Side-chain replacements in a minibinder against a PadR-family regulator

This site on the transcription regulator PadR N-terminal domain-containing protein from Actinomycetes posed a problem of mixed chemistry. Aromatic and aliphatic side chains lay between an acidic helix and an arginine-rich loop, so a binder had to cover nonpolar surface while accommodating charges of both signs.

Target sequence: MERLSRLTPATIDVLKVLVAAEDPVWGLQIVKTTSRPSGSVYPILDRLESLGWVSSAWEDETPRHGARRRYYQLHEEARELAVAAITTFENKQALGHSPRMRPVGLAGA

Starting sequence of the 90-residue minibinder: SKKEARKAYKVIDQIEKAIKKLPIKEQVKAQKKIAKFVKNKKIQKELKNAVKEFEKNPDAGLQYFIDLLTLALENGQSISDLEKALKAFQ

The two are predicted to dock like this:
């Protein structure tokens, strides 16, 4: 199972959805939940699948009107890697995050 | 119904397979032509975005395009219109 070498906010948002999901998730549902552009989400899913973190499968026979959906699921072996990636990104962001504005009380001479 | 769901799956599967048989530049043209058969204007706009993604990453773009066709069928798009779209580019 390959490591994820680049951690972007969009990738972390996709990982958070996959980690939190109890059931496999449709790609357009991931787009909706993350509020990220589909042009970001689908390449991320493709990358995660190529790394072996995620698999996709067509849903079984469905009574739902329309075609079968293709769902994505995080492999159990990848769950710890995904949580670690999220934690690493959030720790780096907390340590290296620049304030959007300077708090009044922090301005030194 | 179960019969309609199977027919919907079949037409989506046939569209994807027919697109994949084409050279890459012809796959773009086929996707653009299919998108014109989708009545829902919001979904049609997203299909055009999927074609743009296809030009950058064909596998991701095509999956996005196919998911949007599924969404269209779920939102009242006629299966027969998609069958006509398939015939139009073959």
């Amino acid at each position: 199972m390959e490591r994820l070498s680049r951690l972007t906010p969009a990738t972390i948002d996709v990982l958070k959805v996959l980690v939190a999901a109890e059931d496999p998730v449709w790609g357009l549902q991931i787009v909706k939940t993350t509020s990220r552009p589909s042009g970001s989400v689908y390449p991320i899913l493709d990358r995660l699948e190529s790394l072996g973190w995620v698999s996709s499968a067509w849903e079984d026979e469905t009574p739902r009107h329309g075609a079968r959906r293709r769902y994505y699921q995080l492999h159990e072996e990848a769950r710890e890697l995904a949580v670690a990636a999220i934690t690493t990104f959030e720790n780096k962001q907390a340590l290296g995050h620049s304030p959007r504005m300077r708090p009044v009380g922090l301005a030194g001479a | 119904s179960k019969k309609e769901a199977r027919k919907a799956y079949k037409v989506i599967d046939q569209i994807e397979k027919a697109i994949k048989k084409l050279p890459i530049k012809e796959q773009v043209k086929a996707q653009k032509k299919i998108a014109k058969f989708v009545k829902n204007k919001k979904i049609q706009k997203e299909l055009k975005n999927a074609v743009k993604e296809f030009e950058k990453n064909p596998d991701a773009g095509l999956q996005y395009f196919i998911d949007l066709l599924t969404l269209a069928l779920e939102n009242g798009q006629s299966i027969s219109d998609l069958e006509k779209a398939l015939k139009a580019f073959q």

All structures were predicted, and all changes in binding came from a computational assessment of those interfaces rather than from measurement. Each mutant was made from, and compared with, the best design so far, called the template.

1. Q63R, in helix 4, gave a far better predicted binder and became the template. Gln63 had rested against target Tyr42 and Arg70, hydrogen-bonding to the latter. Arginine retained the packing and added a salt bridge to target Glu49 and hydrogen bonds to Ser56 and Tyr72, while binder Glu53 gained hydrogen bonds to target Ser38 and Gly39. Together these plausibly outweighed the nearby positive charge of Arg70.

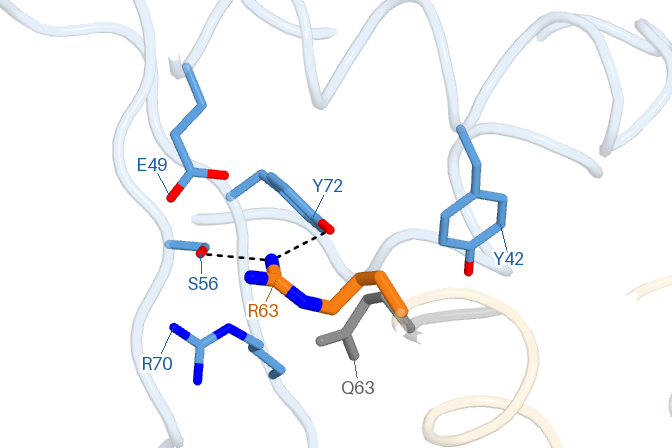
Q63R with target Tyr42, Glu49, Ser56, Arg70 and Tyr72, showing the old side chain in gray, the new in orange and the target in blue. Dashes in these pictures mark polar contacts in a single prediction; the text counts only contacts that most of the models share.

2. E53K, in helix 3, ranked far lower and was discarded. Glu53 had hydrogen-bonded to target Ser38 and the backbone of Gly39. Lysine cannot accept such bonds and may have been unwelcome at the positive end of a helix dipole, but the mutant could not be placed reliably, leaving this explanation tentative.

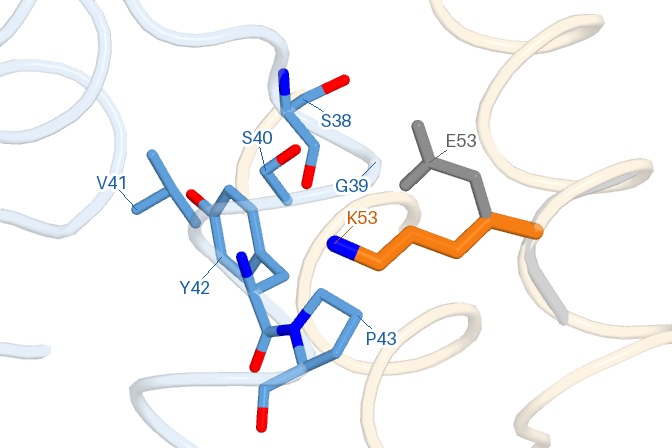
E53K, overlaid on the template's pose, with target Ser38 through Pro43.

3. With D67P, in helix 4, the modelled interface deteriorated sharply, and the template was retained. Asp67 had lain against target Trp26, Leu28 and Tyr42, with a hydrogen bond to the tyrosine. No dependable binding geometry emerged for the mutant. Proline presumably both removed that bond and distorted the main contact helix.

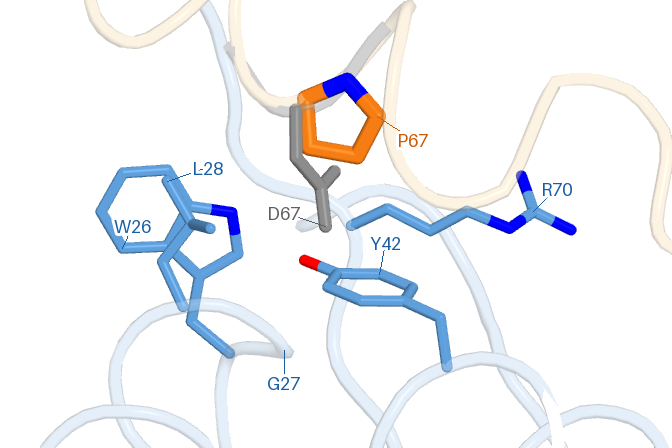
D67P, overlaid on the template's pose, with target Trp26, Leu28 and Tyr42.

4. D59R, early in helix 4, was far superior by the score and was carried forward. Asp59 had placed a negative charge close to target Asp46, whereas arginine formed salt bridges with both Asp46 and Glu49. Relief of repulsion was a likely contributor, although this replacement alone could not separate it from the new attraction.

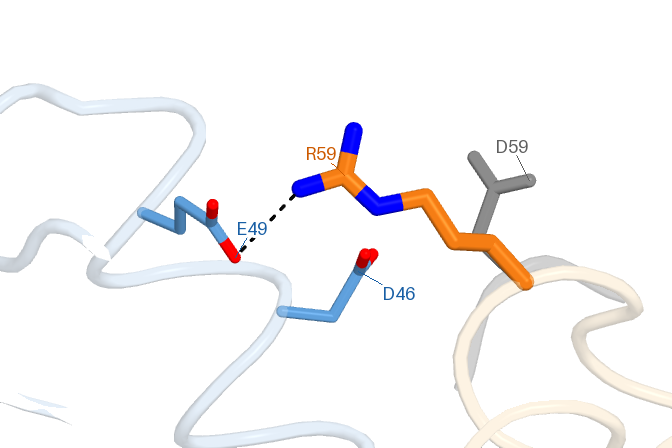
D59R with target Asp46 and Glu49.

5. A8E, in helix 1, ranked about level with the template and was not kept. Like alanine, glutamate touched target Gly66 and Ala67, and it added a hydrogen bond to the Gly66 backbone. Other hydrogen bonds appeared, but binder Arg59 lost its salt bridge to target Glu49, so gains and losses may have cancelled.

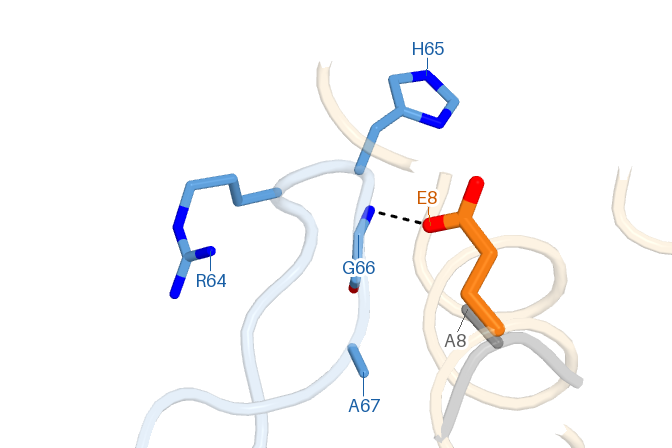
A8E with target Arg64 through Ala67.

6. R63L left the modelled interface about as good as before, and Arg63 stayed. Leucine preserved the packing against target Tyr42 and Arg70 but gave up the bonds to Glu49 and Ser56. It also removed a positive charge beside Arg70, which perhaps compensated. With binder Arg59 present, the polar contacts of Arg63 appeared dispensable.

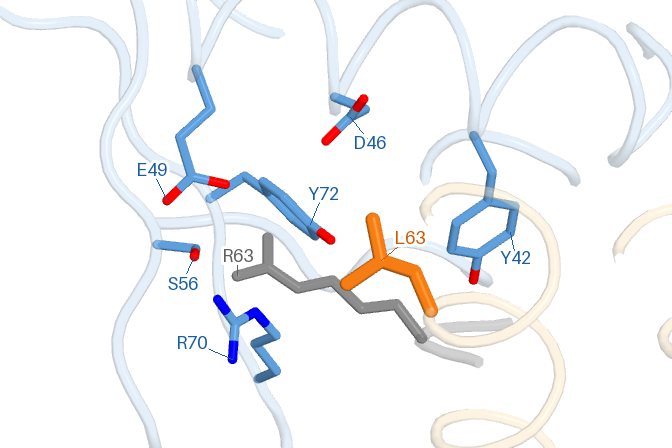
R63L with target Tyr42, Glu49, Ser56 and Arg70.

7. Y9S, in helix 1, was more likely to bind, by the model, and entered the template. Tyrosine had simply leaned on target Arg68; serine kept that contact and hydrogen-bonded to its backbone. Binder Asp13 gained a salt bridge to the same arginine, and binder Arg63 and Leu73 gained hydrogen bonds to target Tyr72 and His65, respectively. The smaller side chain may have let the target loop settle more favorably.

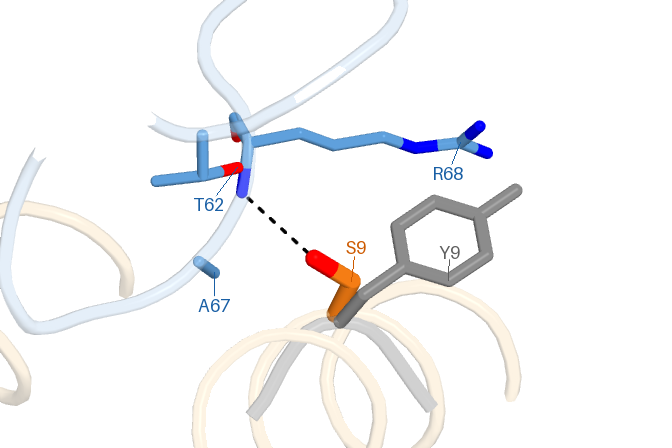
Y9S with target Thr62, Ala67 and Arg68.

8. D67S produced a much poorer predicted binder and was rejected. In this template, aspartate hydrogen-bonded to target Trp26 and Tyr42 and contacted both rings and Leu28. Serine kept only the Tyr42 bond and the Leu28 contact, and binder Thr70 also parted from Trp26. A lone hydroxyl apparently could not substitute for the larger carboxylate between these aromatic residues.

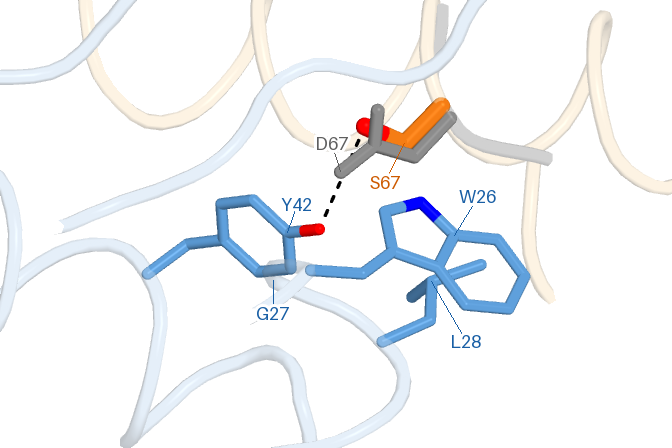
D67S with target Trp26, Gly27, Leu28 and Tyr42.

9. E53S was roughly equivalent by the score and was not adopted. By this stage Glu53 only rested against target Gly39, which serine scarcely reached. Glutamate thus seemed unnecessary here, suggesting that lysine's earlier penalty arose from its own charge or length, although the templates differed.

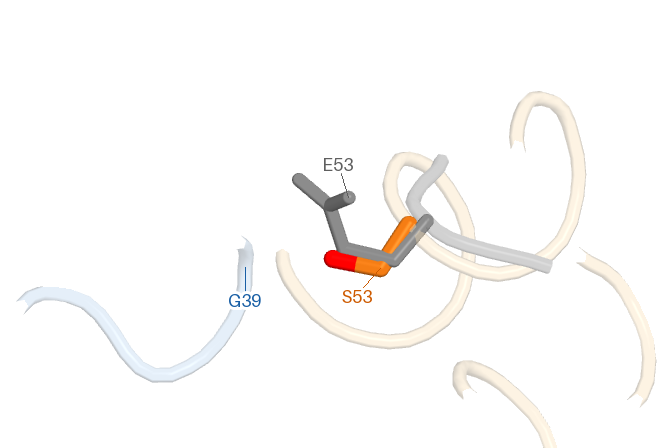
E53S with target Gly39.

10. Y64L, in helix 4, made little difference to the ranking, so tyrosine remained. Leucine still met target Ser38 and Tyr42, but lacked tyrosine's contact with Leu28 and hydrogen bond to Ser38. Nonpolar bulk seemed sufficient at this position.

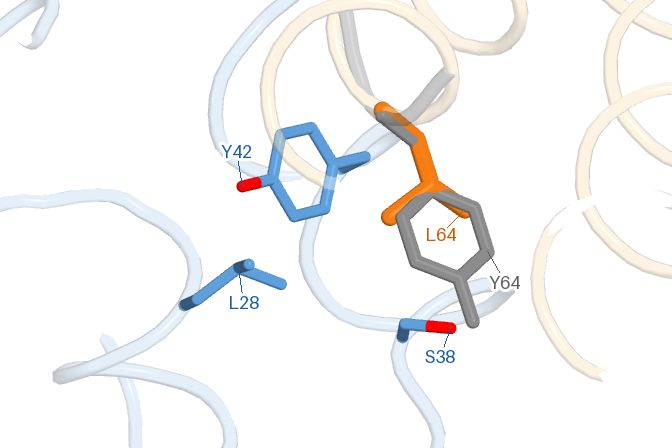
Y64L with target Leu28, Ser38 and Tyr42.

11. A8L was about as likely to bind as the template, by the model, and was set aside. Leucine touched the same target residues as alanine, Gly66 and Ala67, and its additional carbons found no new partner.

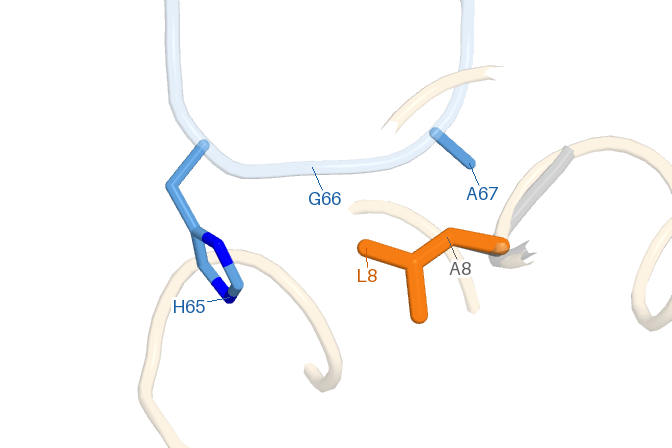
A8L with target His65, Gly66 and Ala67.

12. After L73S, in helix 4, the modelled interface neither improved nor deteriorated appreciably, and the template stood. Leu73 had bonded through its backbone to target His65, whereas Ser73 bonded to the backbone of target Ala67. One loop contact apparently substituted for another.

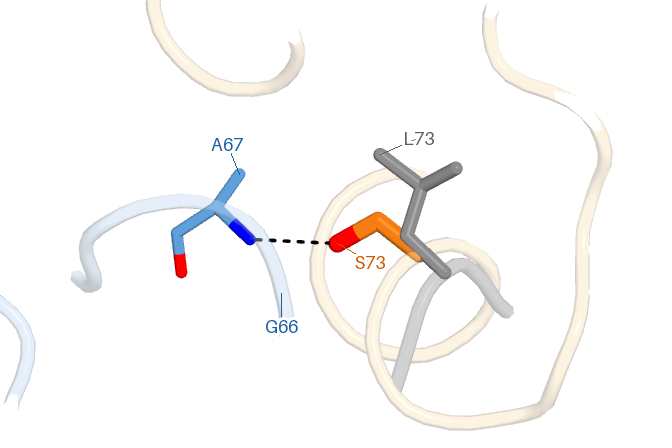
L73S with target Gly66 and Ala67.

13. N57I, in the loop before helix 4, ranked alongside the template and was not retained. Asparagine had only grazed target Pro43 and Asp46. Isoleucine made fuller contact with the proline, but any benefit may have been offset by losses elsewhere, including the salt bridge from binder Arg59 to target Glu49.

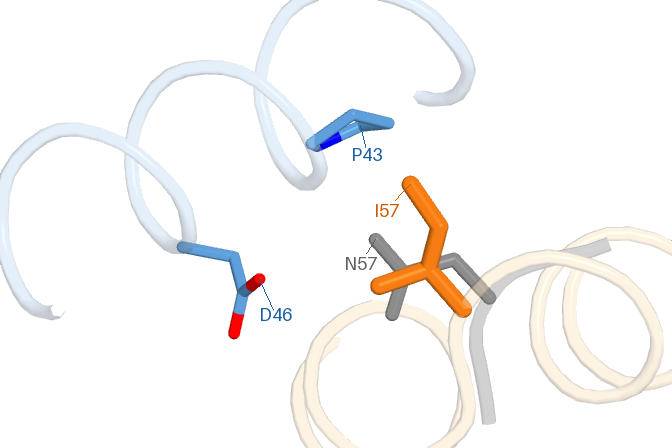
N57I with target Pro43 and Asp46.

14. R63S was a comparable predicted binder and left the template unchanged. Serine still touched target Tyr42 but lost arginine's contacts with Glu49, Arg70 and Tyr72. As with leucine, reduced repulsion from Arg70 may have compensated. The contacts did not fully explain why arginine had mattered so much before binder Asp59 was replaced.

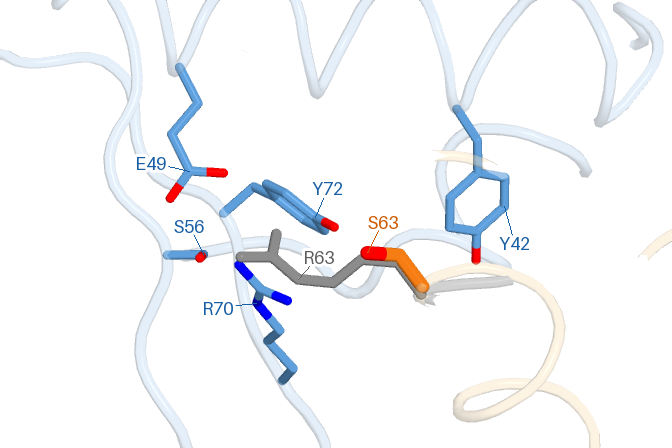
R63S with target Tyr42, Glu49, Arg70 and Tyr72.

15. L73Y was neither superior nor inferior by the score, and leucine was kept. Tyrosine lay against target Ala67, and the backbone bond to His65 disappeared. Helix 1 also exchanged contacts, with binder Arg6 pairing with target Glu61 as binder Ala8 left the loop, for no evident net benefit.

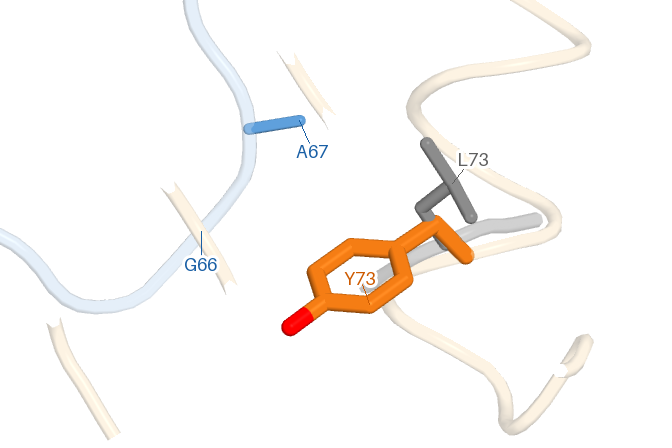
L73Y with target Gly66 and Ala67.

16. R59S ranked about the same and was not carried forward. A hydrogen bond to target Asp46 replaced arginine's salt bridges to Asp46 and Glu49. Because neutral serine sufficed, the gain from D59R probably owed more to removing aspartate than to adding positive charge.

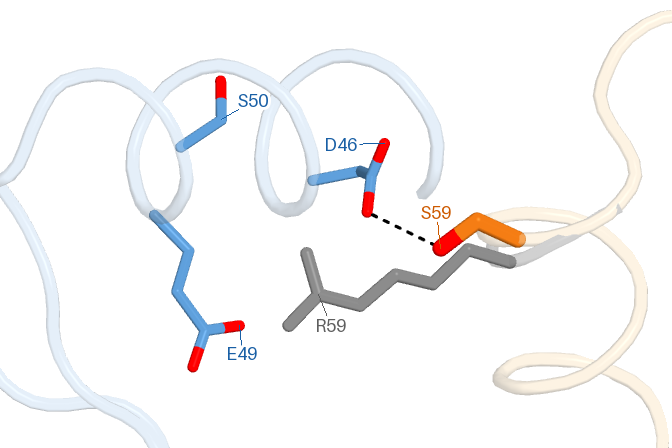
R59S with target Asp46, Glu49 and Ser50.

The best design was mutant 7, which combined Q63R, D59R and Y9S. It ranked far higher than the starting design, and its interface was predicted with confidence.

Final sequence: SKKEARKASKVIDQIEKAIKKLPIKEQVKAQKKIAKFVKNKKIQKELKNAVKEFEKNPRAGLRYFIDLLTLALENGQSISDLEKALKAFQ

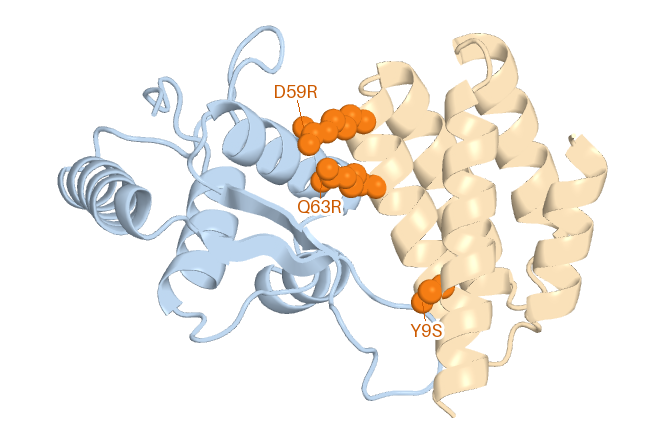
The final complex, with the target in pale blue, the binder in pale orange and the side chains introduced by Y9S, D59R and Q63R as orange spheres.

The predictions favored an interface carried by binder helix 4. At its center, Asp67 hydrogen-bonded to target Trp26 and Tyr42, surrounded by packing from binder Ala60, Tyr64, Thr70 and Leu71, with leucine also acceptable at 64. Facing the target's acidic helix, arginine or serine suited position 59; with Arg59 present, position 63 accepted arginine, leucine or serine. At the target's basic loop, small, polar Ser9 was preferred to tyrosine, and binder Asp13 and Glu74 supplied salt bridges, though neither was varied. Binder positions 8, 57 and 73 tolerated the replacements tried. The predictions argued against aspartate at 59, lysine at 53, and exchanging Asp67 for serine or proline.